Target, a four-helix bundle protein from a Chloroflexota bacterium: MAEKRMVPGKKDVPYDLRERTFLYSVWAIKWVRTLPRDLATQIAARQFLESATSVGSNVEEADGADTQKDRVYKWTLSRKEAREARYWTRVICASGSDSTEGRALEQESTELVNILSALIRKGRSSLNAV

Starting binder, a 122-residue nanobody: QVQLQESGGGLVQAGGSLRLSCAKSGRTPGPYAVGWFRQAPGKEREFVAAIIWISGITNYADSVKGRFTILRDKGMNTAYLQMNSLEPEDTAVYYCAARIFDDDTAKYKYFWGQGTQVTVSS

Modelled complex:
């Protein structure tokens, strides 16, 4: 009841993976805009951004899946993209653009991998039960 | 298991300031959102403030706007409530709550701390 007030300016919307990955995509875009404009950094940033935003788009496709099998598959694609985004975050930070913000994005991508792993594990168990 | 622990409560004179802390322990993932609630004797628990962990977007109850500030330290897994210009009406047990993904059920849940007493004397 009282917990419903935790979302600023919104009515009762449960916090879930769709919202978290949406916020991660927005964060990824904002972070890329702060990076140096040299060619090497921009190429790595493009790779990061493509992967980071695909995490959320695959979660959205999973939400719309017609079968549990398709849902689990879309979650595996999302997790693959989260792992790749994590890798590119590390490359950017290690190659001259180390920042508290980049380290926080790396941590968030790690947490998304863990959430998606739990969902995939639970979803596979559900498919095997019958 | 995820646990939330509040600290920083105590007795303070009206007009004074106090800073509450809410530390999260346990396994990842980190919270989606963290909030503060309070309950005065004989009243229902009420919302005070919340912050969306990733974005930093905040929300406050009207009764505390301009006096209270919610903050988070992403590296320390800790949220804070800075309370300024305290009034006797702010006297309550203050609770930390967080919206966290629970691995065991594969669902988001609310977790609550045990509470910390804040007493504002006139």

The site combines the target's N-terminal stretch (A2 to W27) with its C-terminal helix (E108 to K122). The binder approaches it with all three CDRs and framework residues F37, F47 and W112. Numbering is sequential along each chain and follows no antibody scheme. All structures and binding outcomes here are computed predictions, not experimental measurements. Each mutant is made from, and compared with, the best design so far, called the incumbent.

P29S with R99P sharply decreases predicted affinity. In the starting binder, P29 of CDR1 rests against target E111 and I115, and R99 of CDR3 against target Y15. The mutant cannot be placed reliably on the target. Removing one proline and adding another may disturb both loops.

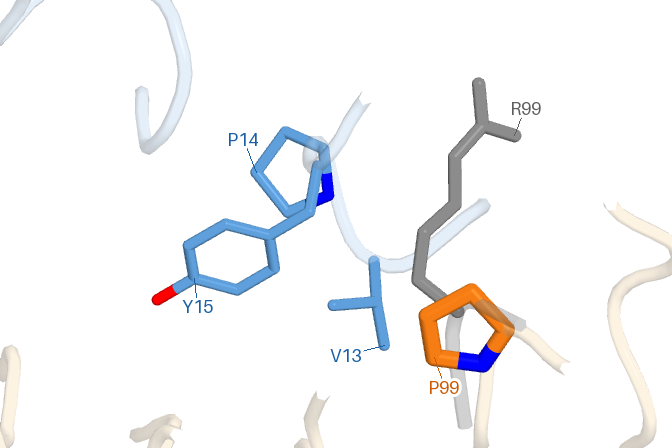
R99P near target V13, P14 and Y15, with the old side chain gray, the new one orange and target residues blue. The close-ups each come from a single predicted structure, whose polar contacts are dashed; only those that persist from model to model count as bonds in the text.

A106I with Y110F, both in CDR3, is strongly disfavored by the calculation, and no dependable complex emerges. A106 sits against target K122, where isoleucine may be too bulky. Y110 contacts target E3, M6 and Y15 and hydrogen-bonds to the E3 backbone. Phenylalanine keeps the ring but lacks the hydroxyl, so either change could be responsible.

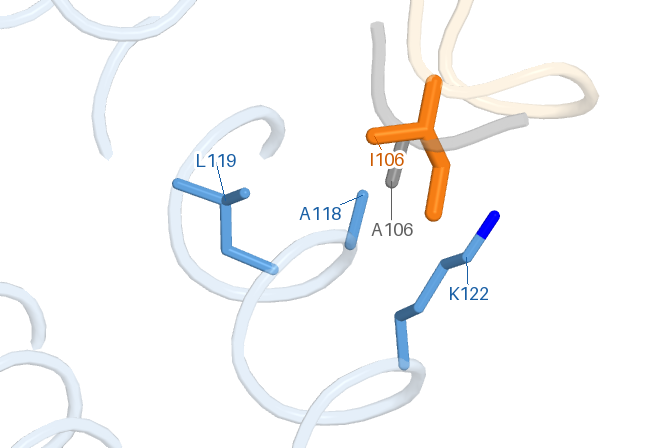
A106I beside target A118, L119 and K122.

Y108D gives a poorer predicted binder, with an uncertain binding mode. The CDR3 tyrosine lies against target Y15 and D16. Aspartate probably suffers from both reduced contact surface and repulsion by target D16.

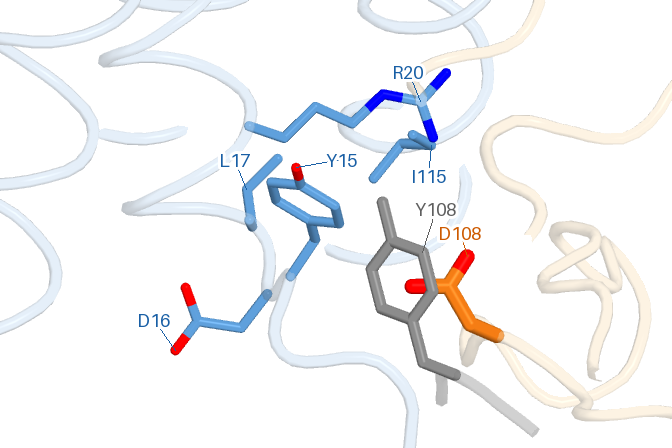
Y108D with target Y15, D16, L17, R20 and I115.

With T28I and I52V, predicted affinity falls steeply and the binder has no well-defined placement. T28 in CDR1 makes no consistent target contact, and I52 in CDR2 only grazes target M6, Y15 and L23. These sparse contacts do not explain the loss.

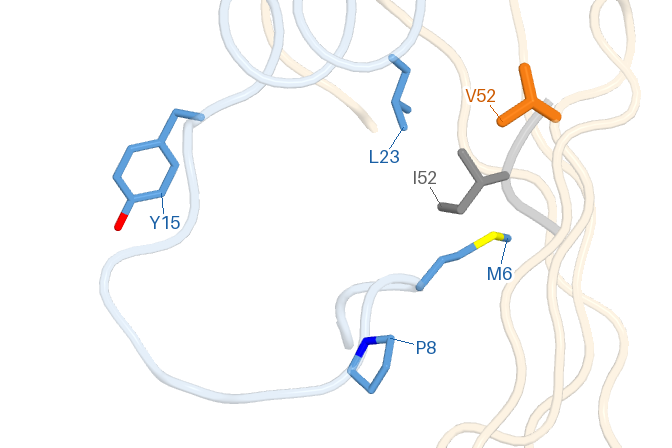
I52V among target M6, P8, Y15 and L23.

T28G increases predicted affinity and becomes the incumbent. Neither threonine nor glycine engages the target consistently. The gain in contacts comes in CDR3, where R99 now reaches target D12 and D16 and forms a salt bridge with D12. Glycine may let CDR1 relax and the binder settle differently.

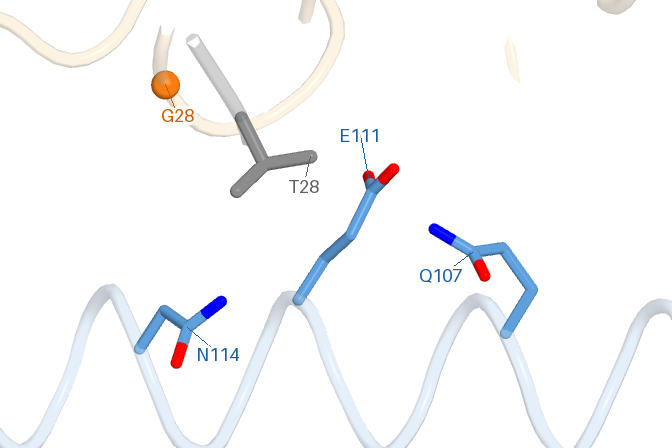
T28G with target Q107, E111 and N114.

Y32L with Y108H is a much poorer predicted binder, and its position on the target is unresolved. In the incumbent, Y32 of CDR1 touches target R5 and E19, while Y108 touches target D16 and L17. Both replacements are smaller and may fill these surfaces less well.

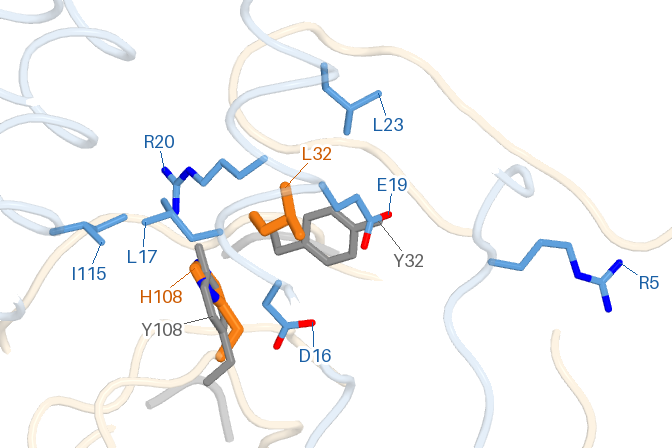
Y108H and Y32L with target R5, D16, L17, E19, R20 and I115.

R99E causes a large decrease in predicted affinity and leaves no reliable complex. The arginine forms salt bridges with target D12 and D16. Glutamate would turn that attraction into repulsion, which suggests that this acidic patch needs a positive partner.

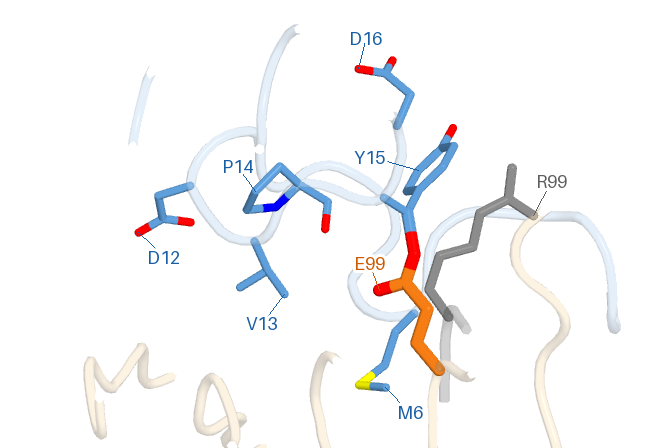
R99E near target D12, V13, Y15 and D16.

The calculation strongly disfavors D104S with Y108T and finds no settled binding mode. D104 in CDR3 only brushes target K122, although serine gives up any charge attraction there. The short, branched threonine may fail to replace the tyrosine's contact with target D16 and L17.

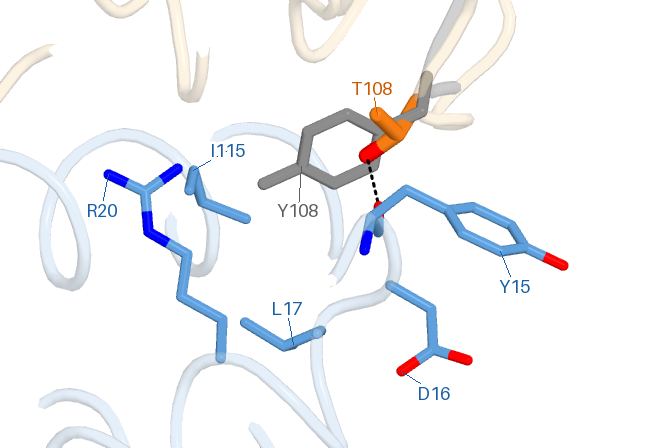
Y108T with target Y15, D16, L17, R20 and I115.

P31Y with I52F greatly lowers predicted affinity, again without a trustworthy placement. P31 in CDR1 is in marginal contact with target R20, as is I52 with target A2 and L23. Such light contact need not mean there is room for aromatic rings, and crowding is one possible cause.

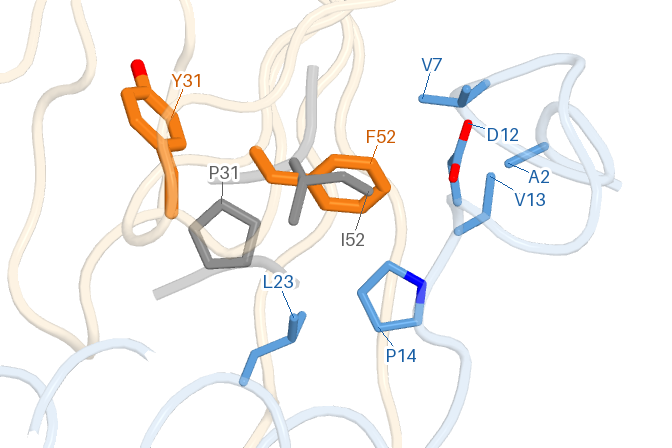
I52F and P31Y with target A2, V7, D12, V13, P14 and L23.

P29R with D103G is heavily disfavored in the prediction, and the binder shifts on the target. Arginine gives up the proline's contact with target E111 and I115 and only skims target N114. In CDR3, D103 lightly touches target N114, A118 and R121, and glycine retains faint contact with the last two. Binder I54 gains target A104, Q107 and E111, but G30 loses its backbone hydrogen bonds to target R20 and E111, and Y32 leaves target E19. CDR1 appears to have lost its anchorage.

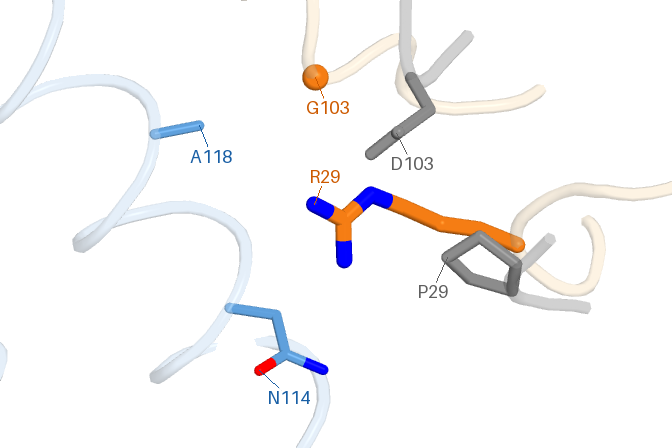
P29R and D103G near target N114 and A118, with the old binder overlaid on the new pose.

Predicted affinity decreases with P31A and Y32W. Alanine loses the proline's slight contact with target R20, and tryptophan exchanges target R5 and E19 for V7, R20 and L23. Y110 gains a hydrogen bond to the target E3 backbone. However, P29 separates from target I115, G30 loses its bond to target R20, and R99 loses close contact with target D12. The larger ring or the missing proline may displace CDR1.

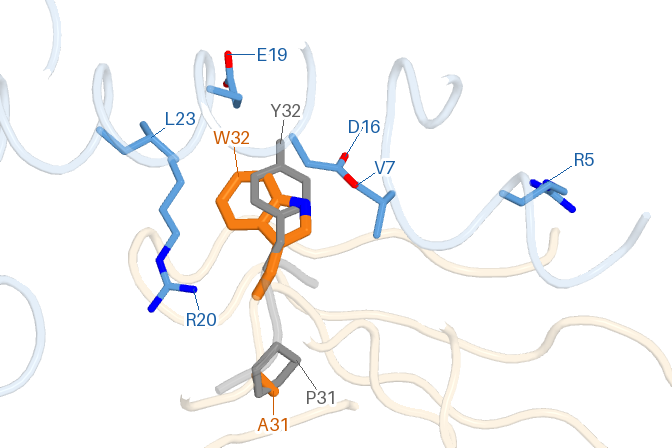
Y32W and P31A with target R5, V7, D16, E19, R20 and L23.

D104S with Y108R yields a far poorer predicted binder that cannot be docked with confidence. Arginine might pair with target D16, but it also brings positive charge near target R20 and replaces the ring that lies against target L17. The accompanying loss of D104, at the edge of target K122, prevents a clean attribution.

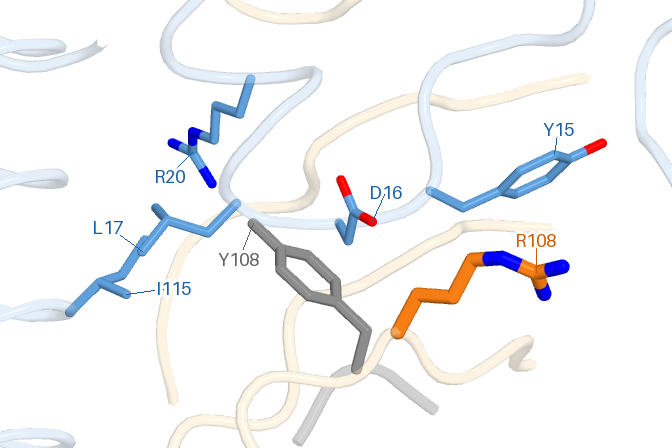
Y108R with target Y15, D16, L17, R20 and I115.

A50V with S55T, both in CDR2, is disfavored by the calculation. Valine adds target V7 to the alanine's contact with M6, and threonine sits more firmly on target L23 than serine does. I52 also gains target M6, and N59 gains target E3. Against this, F37 and Y110 both lose target M6, and R99 loses its salt bridge to target D12. The added bulk seems to buy local contact at the expense of the wider fit.

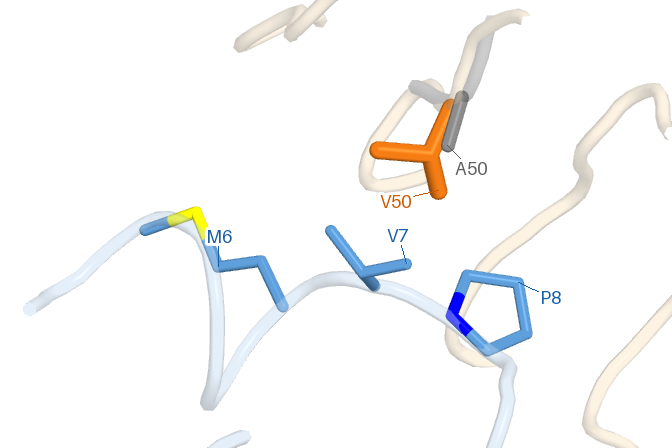
A50V beside target M6, V7 and P8.

G35S with F101L decreases predicted affinity substantially, leaving the complex ill-defined. F101 in CDR3 covers a hydrophobic patch formed by target I115, A118 and L119, which leucine may fill less completely. G35 in CDR1 just reaches target M6 and may have no room for a side chain.

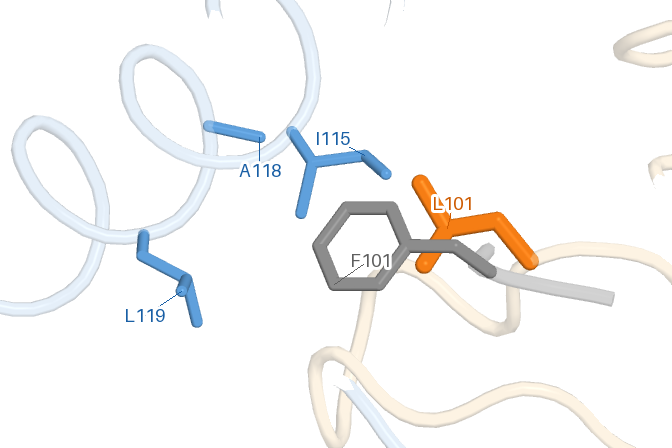
F101L against target I115, A118 and L119.

Y108F with Y110M is a poorer predicted binder and adopts a shifted position. Phenylalanine keeps target D16 and L17 and adds I115. Methionine has no lasting target contact, whereas Y110 touches target M6 and hydrogen-bonds to the backbone of target R5 and V7. P29 also loses target I115, and G30 its bonds to target R20 and E111. The contacts point more toward position 110, though neither substitution is tested alone.

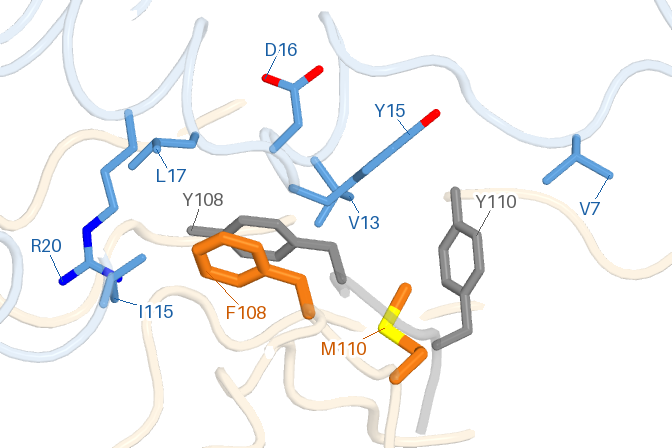
Y108F and Y110M with target V7, V13, Y15, D16, L17, R20 and I115.

Y108L alone sharply reduces predicted affinity, and no reliable placement is found. Leucine evidently cannot stand in for tyrosine against target D16 and L17 in this incumbent. Shape may therefore matter more here than hydrophobicity.

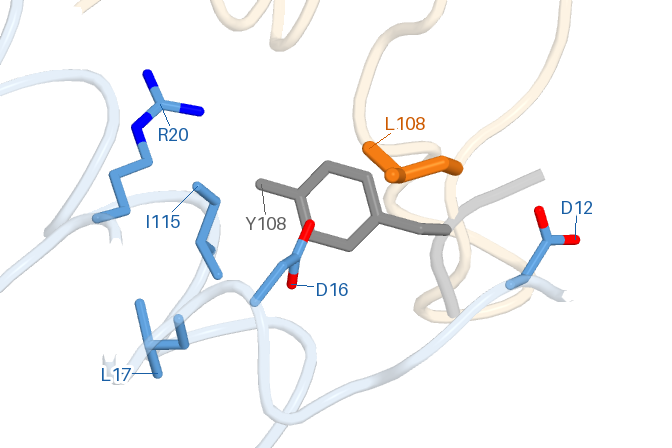
Y108L with target D12, D16, L17, R20 and I115.

Y32F with D103L produces a large increase in predicted affinity, and both are carried forward. Phenylalanine keeps target E19 and trades R5 for R20. L103 remains in light contact with target N114 and A118 but leaves R121. Y108 gains a hydrogen bond to target R20, while R99 loses close contact with target D12. Removing a hydroxyl and a charge may make the interface cheaper to desolvate, but the two contributions cannot be separated.

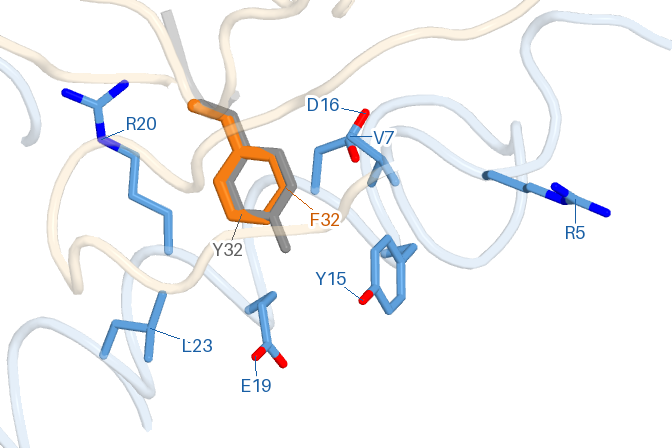
Y32F with target R5, V7, Y15, D16, E19, R20 and L23.

G30S with Y108P is favored by the calculation and replaces the incumbent. Serine preserves the backbone hydrogen bonds to target R20 and E111 and adds a side-chain bond to E111. Proline gives up target L17 and the hydrogen bond to R20, keeps D16 and gains V13. L103 now rests against target I115. Proline may hold CDR3 in a suitable shape, or the serine may outweigh a cost at position 108.

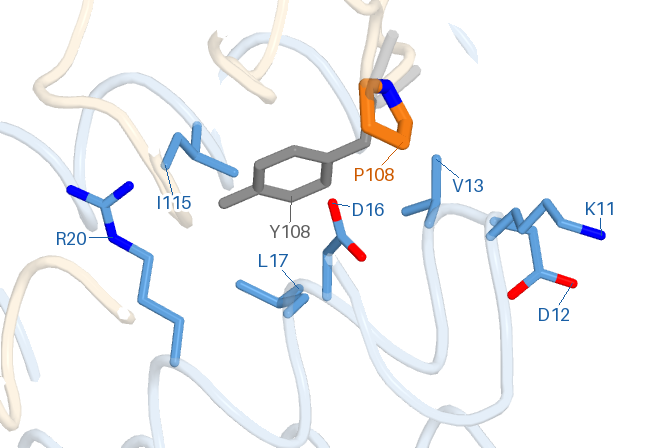
Y108P with target K11, D12, V13, D16, L17, R20 and I115.

The best design carries T28G, G30S, Y32F, D103L and Y108P. It is a far better predicted binder than the starting nanobody, and its interface is modelled with confidence.

Final binder: QVQLQESGGGLVQAGGSLRLSCAKSGRGPSPFAVGWFRQAPGKEREFVAAIIWISGITNYADSVKGRFTILRDKGMNTAYLQMNSLEPEDTAVYYCAARIFDLDTAKPKYFWGQGTQVTVSS

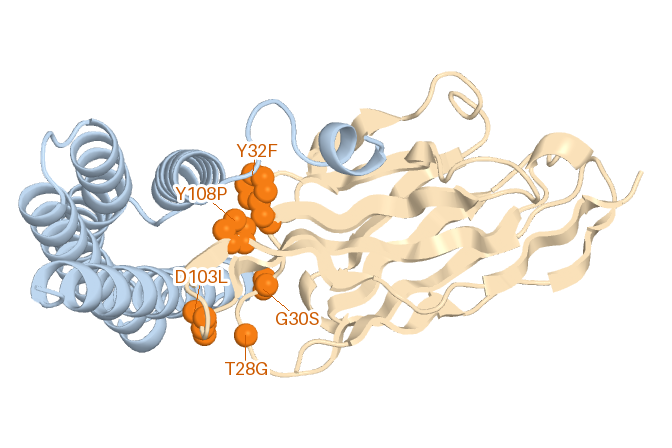
The final complex, with the target pale blue, the binder pale orange and side chains that differ from the start as orange spheres.

The predictions favor a binder that holds both parts of the site. On the C-terminal helix, P29 meets target E111 and I115, F101 covers target I115, A118 and L119, and L103 and the small A106 lie alongside. The backbone at position 30 links target R20 and E111, with serine adding a bond to E111. Toward the N-terminus, position 99 needs a positive side chain for the acidic patch around target D16, and F32 lies among target V7, Y15, D16, E19 and R20. Binder F37, the small A50 and Y110 surround target M6, while I54 meets target L23 and W27.

Single substitutions support glycine at binder position 28 and argue against glutamate at 99 and aspartate or leucine at 108. Position 108 suits tyrosine, or proline in the later design with S30. Paired substitutions suggest, less firmly, keeping P29, P31, F101 and Y110 and avoiding extra bulk in CDR2. The calculation tends to disfavor new local contacts that come at the cost of the CDR1 hydrogen bonds or the fit around target M6.